# Fitting an antibody to the response regulator SirA

How can an antibody complement a surface where charged groups, amides and hydrophobic side chains sit side by side? This site on SirA, a response regulator from Eubacteriales, spreads that mixture over helices, strands and loops, and any polar group buried there needs a partner to replace water.

Target sequence: MYNSVIVINSETLGRGDDGVGSSLLGVFLRKILASPVRPDAIIFYNSGVKLLTNGSLFLDILNALEQYGVELIACGTCVYKVCGQHSLLVGRISNMDEIGQILLYARKTLTL

Starting antibody Fv: VH: QITLKESGPTLVKPTQTLTLTCTFSGFSLDTRSVAVSWIRQPPGKALEWLASIRRYDQKRYNPSLKSRLTVTKDTSKNQVVLTMTNMDPVDTATYYCARTRKAALDYWGQGTLVTVSS VL: DIQMTQSPSSLSTSVGDRVTITCRASQDVLKRIAWYQQKPGKAPKLLIYDATKLQSGVASRFSGSGSGTDFTFTISSLQPEDVATYFCQQSLPLSSTFGQGTKLEIK

All structures and binding outcomes here are computer predictions, not measurements. Antibody residues are marked HC (heavy chain) or LC (light chain) and numbered sequentially along each chain; unmarked residues belong to SirA. Each mutant is compared with the parent sequence, the best design up to that point.

## 1. HC 54 and HC 56

What happens when CDR-H2 takes two swaps, HC arginine 54 to asparagine and HC tyrosine 56 to phenylalanine?

Computed binding goes down sharply. In the parent sequence, HC Arg54 lies against Glu66 and hydrogen-bonds to its backbone, while HC Tyr56 rests on Arg92. The mutant cannot be placed reliably on SirA, so its contacts are unknown.

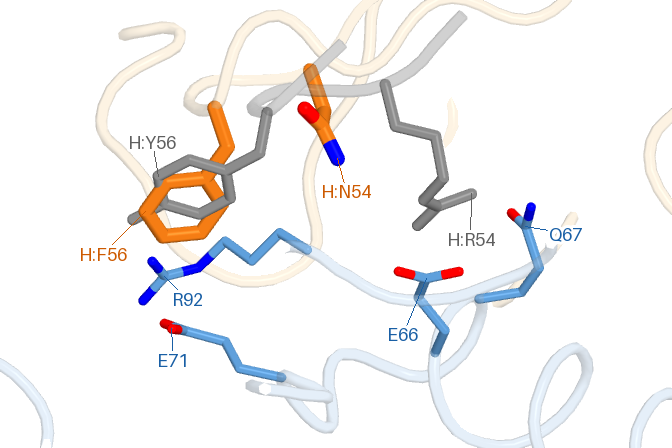
HC arginine 54 to asparagine and HC tyrosine 56 to phenylalanine near Glu66 and Arg92, with old side chains gray, new ones orange and target residues blue. Dashes in these pictures mark polar contacts in a single prediction; a bond that most other predictions lack is treated as absent in the text.

## 2. HC 54

What does HC arginine 54 to asparagine do alone?

It is predicted to be very harmful, again leaving no dependable binding geometry. This swap could by itself account for the previous loss. Asparagine, shorter and uncharged, probably cannot reproduce arginine's hold on Glu66.

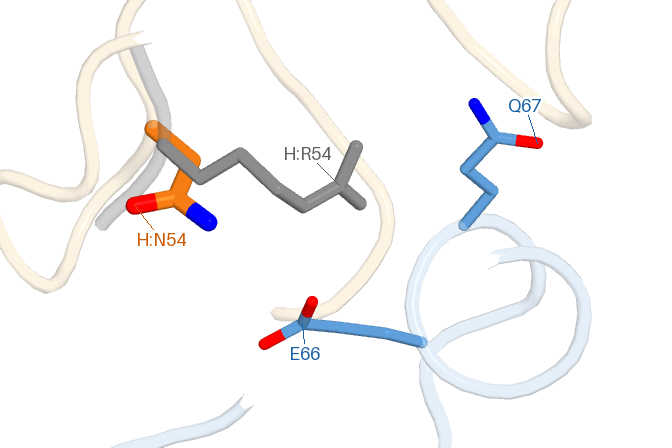
HC arginine 54 to asparagine, beside Glu66 and Gln67.

## 3. HC 33 and HC 101

How does HC serine 33 to alanine, in CDR-H1, fare with HC arginine 101 to tyrosine, in CDR-H3?

This mutant is predicted to bind better and becomes the parent sequence. The serine only grazes Gln67 and Gly69, whereas alanine's methyl group settles against Tyr68, a plausible nonpolar gain. Neither residue at HC 101 keeps a steady hold on SirA, but an indirect contribution remains possible.

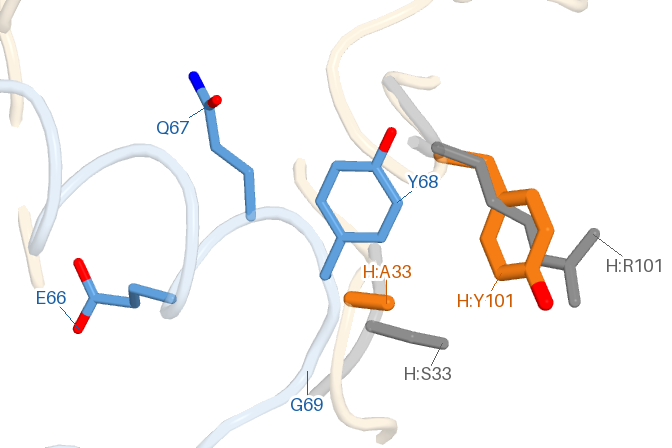
HC serine 33 to alanine and HC arginine 101 to tyrosine, with Gln67, Tyr68 and Gly69.

## 4. HC 56 and HC 60

What follows from HC tyrosine 56 to arginine plus HC arginine 60 to valine, both in CDR-H2?

Predicted binding falls steeply. HC Arg56 gains a salt bridge to Glu71 but sits close to the likewise positive Arg92. HC Val60 loses arginine's hydrogen bond to Asn63 and salt bridge to Glu66. Either cost might outweigh the gains, which include new salt bridges from HC Arg32 and HC Arg54.

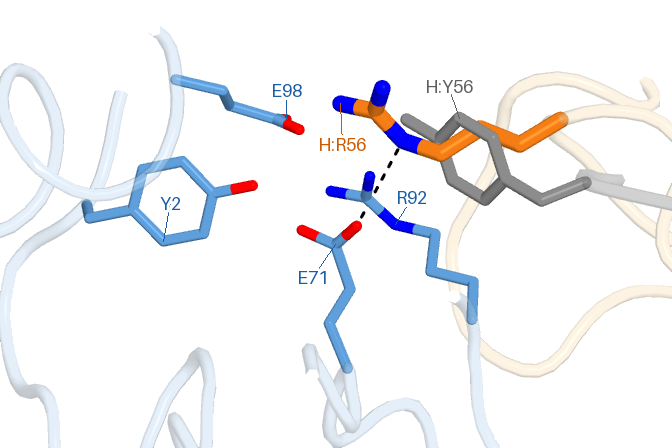
HC tyrosine 56 to arginine, near Glu71 and Arg92.

## 5. HC 60 and LC 94

What if HC arginine 60 to methionine accompanies LC leucine 94 to tryptophan, in CDR-L3?

The pair is predicted to be harmless, without improving on the parent sequence. Methionine gives up the polar links to Asn63 and Glu66. Tryptophan keeps leucine's contact with Asn63, reaches Leu59 and Val90, and hydrogen-bonds to Asp60, so gains and losses may cancel.

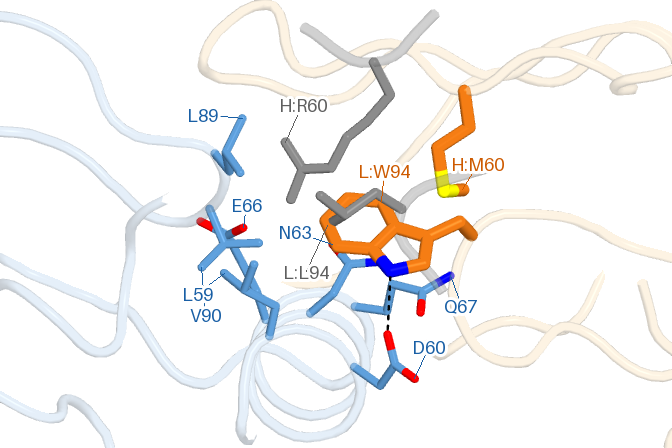
LC leucine 94 to tryptophan and HC arginine 60 to methionine, around Asp60, Asn63, Glu66 and Val90.

## 6. HC 33 and LC 32

What comes of HC alanine 33 to phenylalanine with LC arginine 32 to asparagine, in CDR-L1?

The mutant is predicted to bind far worse, and no trustworthy complex emerges. In the parent sequence both positions touch Tyr68. Phenylalanine may crowd that ring, or asparagine may sit poorly beside it; the two effects cannot be separated.

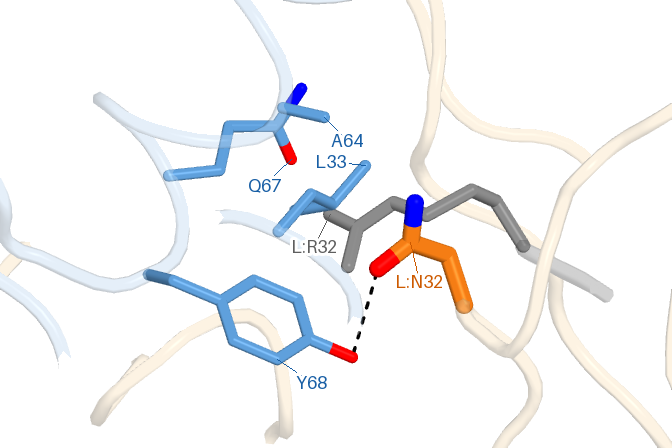
LC arginine 32 to asparagine, near Ala64, Gln67 and Tyr68.

## 7. LC 94

How does LC leucine 94 to serine affect the complex?

A large drop in computed binding follows. Leucine lies against Asn63, while serine makes no lasting contact. The backbone hydrogen bonds from LC Leu92 and LC Pro93 to Asn63 also disappear, suggesting that a bulky side chain here steadies the loop.

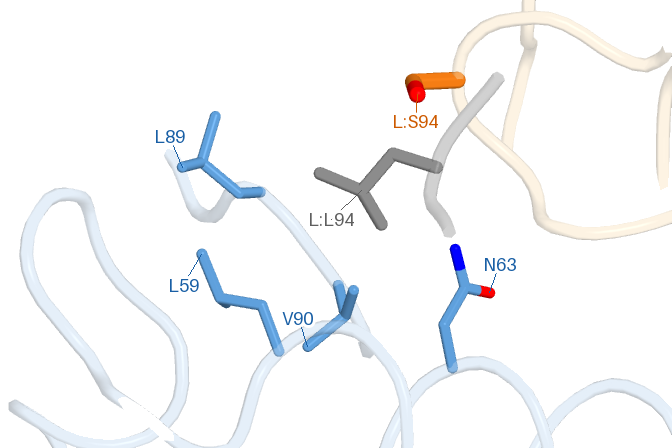
LC leucine 94 to serine, near Asn63 and Val90.

## 8. HC 33 and HC 56

What is the effect of HC alanine 33 to serine together with HC tyrosine 56 to phenylalanine?

Together they are predicted to be harmful. Serine loosens the contact with Tyr68, and farther away LC Leu94 slips from Asn63. Phenylalanine still rests on Arg92, though its missing hydroxyl could share the blame.

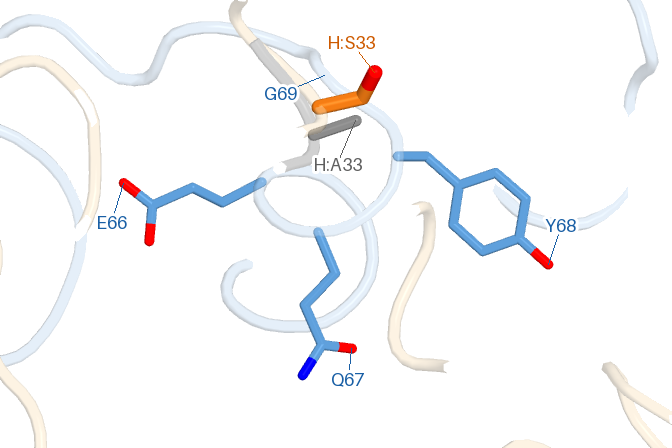
HC alanine 33 to serine, beside Gln67, Tyr68 and Gly69.

## 9. LC 93

Does LC proline 93 to glycine, in CDR-L3, make a difference?

Computed binding goes up, and the swap joins the parent sequence. Both residues hydrogen-bond to Asn63 through the backbone, so the contacts do not explain the gain. Glycine's flexibility may let the loop sit with less strain.

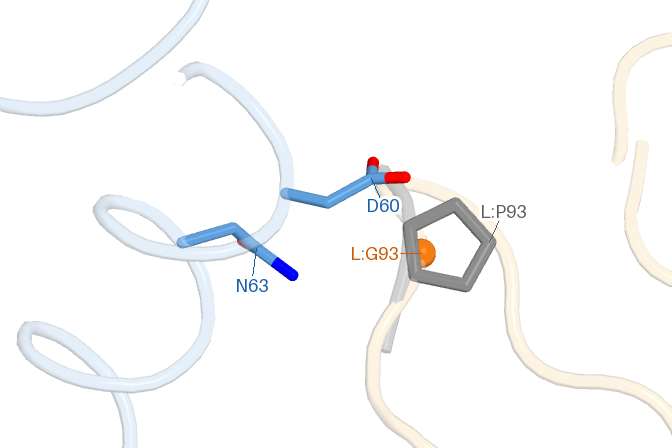
LC proline 93 to glycine, near Asp60 and Asn63.

## 10. HC 33 and LC 94

How does a mutant with HC alanine 33 to histidine and LC leucine 94 to serine compare?

It is predicted to bind worse. Histidine only brushes Tyr68, and serine scarcely reaches Asn63. As in mutant 7, two CDR-L3 backbone bonds to Asn63 vanish, which points to serine without clearing histidine.

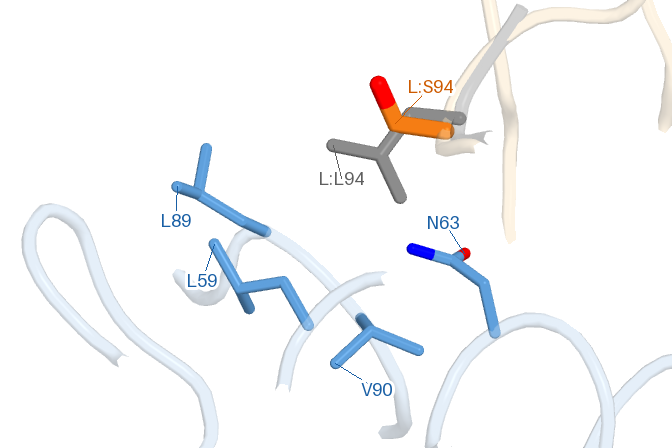
LC leucine 94 to serine, with Leu59, Asn63 and Val90.

## 11. HC 60 and LC 32

What results from HC arginine 60 to tyrosine and LC arginine 32 to valine?

The combination is predicted to be helpful, and both swaps carry forward. Tyrosine stays against Val90 and replaces the Glu66 salt bridge with a hydrogen bond, while HC Arg54 takes over bonding to Asn63. Valine surrenders the hydrogen bond to Tyr68 and most contact with it and Leu33. Burying less charge may help, but neither swap can be credited alone.

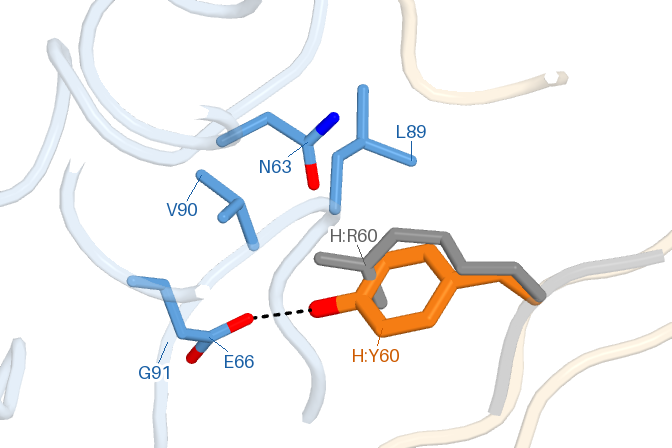
HC arginine 60 to tyrosine, among Asn63, Glu66 and Val90.

## 12. HC 103

What does HC alanine 103 to glycine do in CDR-H3?

Computed binding holds about level, and the parent sequence stays. Alanine touches Gln67 and Tyr68, whereas glycine merely skims Gln67, so the methyl group apparently contributes little.

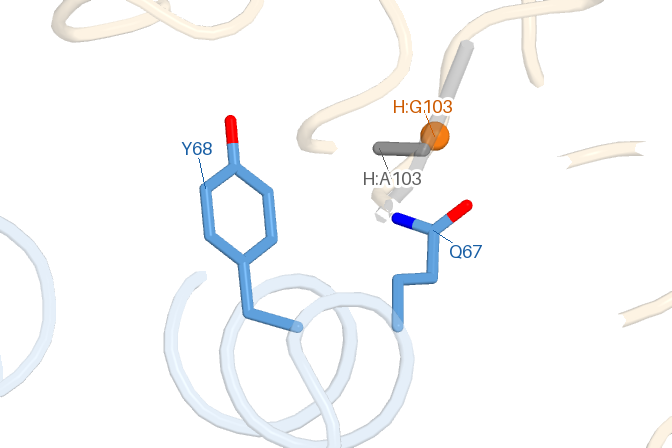
HC alanine 103 to glycine, beside Gln67 and Tyr68.

## 13. HC 33

Where does HC alanine 33 to asparagine lead?

The swap is predicted to be harmless but is not kept. Contact with Tyr68 fades, while HC Arg32 trades a salt bridge with Glu71 for one with Asp40 and HC Arg54 rearranges its bonds. Alanine's packing therefore seems dispensable in this setting.

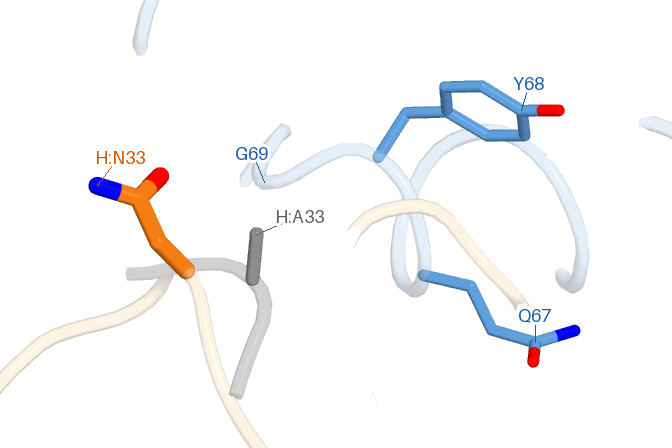
HC alanine 33 to asparagine, near Gln67, Tyr68 and Gly69.

## 14. HC 54

How does the design respond to HC arginine 54 to glycine?

Computed binding goes down. Arginine now hydrogen-bonds to Asn63, forms a salt bridge with Glu66 and lies along Gln67. Glycine does none of this, supporting the inference from mutant 2 that reach and charge matter here.

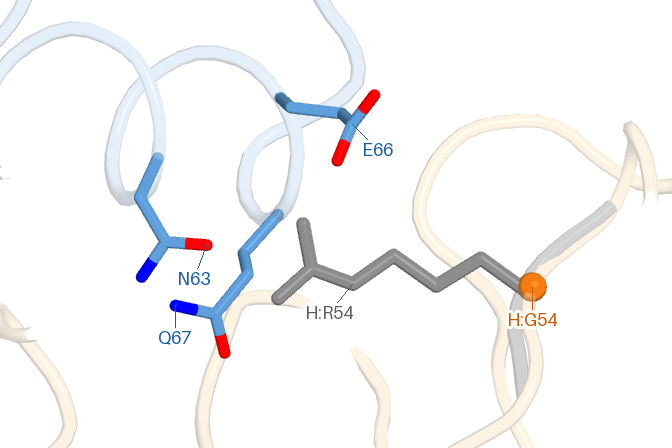
HC arginine 54 to glycine, with Asn63, Glu66 and Gln67.

## 15. LC 92 and LC 93

What about LC leucine 92 to tyrosine with LC glycine 93 to histidine?

Predicted binding is essentially unchanged, so neither is adopted. Both backbone bonds to Asn63 survive, tyrosine extends beyond Asp60 to Ile61 and Ala64, and histidine touches Asp60. Losses elsewhere, including the bond from HC Arg54 to Asn63, may offset the added packing.

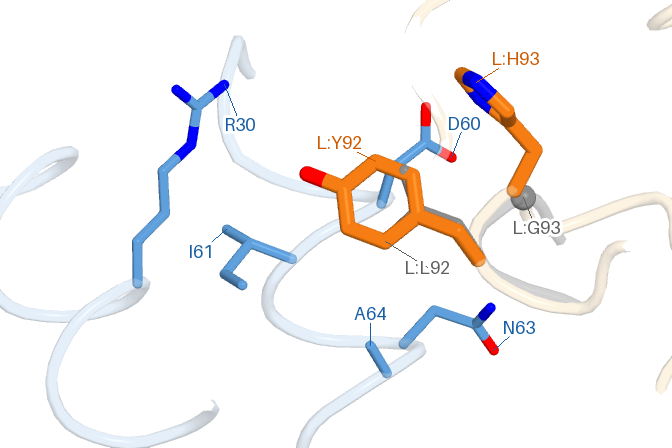
LC leucine 92 to tyrosine and LC glycine 93 to histidine, along Asp60, Ile61, Asn63 and Ala64.

## 16. HC 103

What changes with HC alanine 103 to leucine?

This mutant is predicted to bind worse. Leucine adds Ala64 to alanine's contacts, but HC Arg54, HC Gln58 and HC Tyr60 each lose an interaction with Glu66. The extra bulk may nudge CDR-H2 out of position.

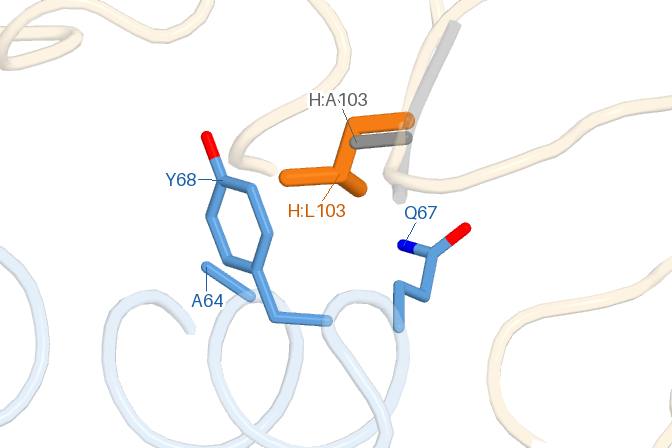
HC alanine 103 to leucine, against Ala64, Gln67 and Tyr68.

## What SirA wants from a binder

Mutant 11 is the best overall and is predicted to bind far better than the start. It carries HC Ala33, HC Tyr60, HC Tyr101, LC Val32 and LC Gly93.

Final sequence: VH: QITLKESGPTLVKPTQTLTLTCTFSGFSLDTRAVAVSWIRQPPGKALEWLASIRRYDQKYYNPSLKSRLTVTKDTSKNQVVLTMTNMDPVDTATYYCARTYKAALDYWGQGTLVTVSS VL: DIQMTQSPSSLSTSVGDRVTITCRASQDVLKVIAWYQQKPGKAPKLLIYDATKLQSGVASRFSGSGSGTDFTFTISSLQPEDVATYFCQQSLGLSSTFGQGTKLEIK

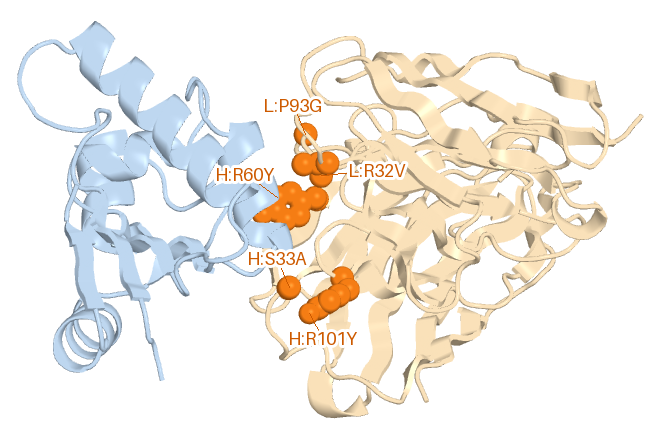
The final complex, with SirA pale blue, the antibody pale orange and side chains that differ from the start as orange spheres.

The predictions favor a grip on the helix bearing Asn63, Glu66, Gln67 and Tyr68. Glu66 is served by the long, positive HC Arg54 and by hydrogen bonds from HC Gln58 and HC Tyr60, the latter favored in company with LC Val32. Asn63 pairs with the CDR-L3 backbone, where glycine is preferred to proline at LC 93 and a bulky hydrophobic residue suits LC 94.

Around that core, LC Asp50 hydrogen-bonds to Tyr68, and HC Arg32 and HC Arg55 pair with Glu71, although no swap tests these three. Small side chains suit HC 103, and alanine or asparagine fits HC 33.

The predictions argue against asparagine or glycine at HC 54, serine at LC 94 and leucine at HC 103. On the less certain evidence of paired swaps, they also discourage rings at HC 33 and a positive charge at HC 56, beside Arg92.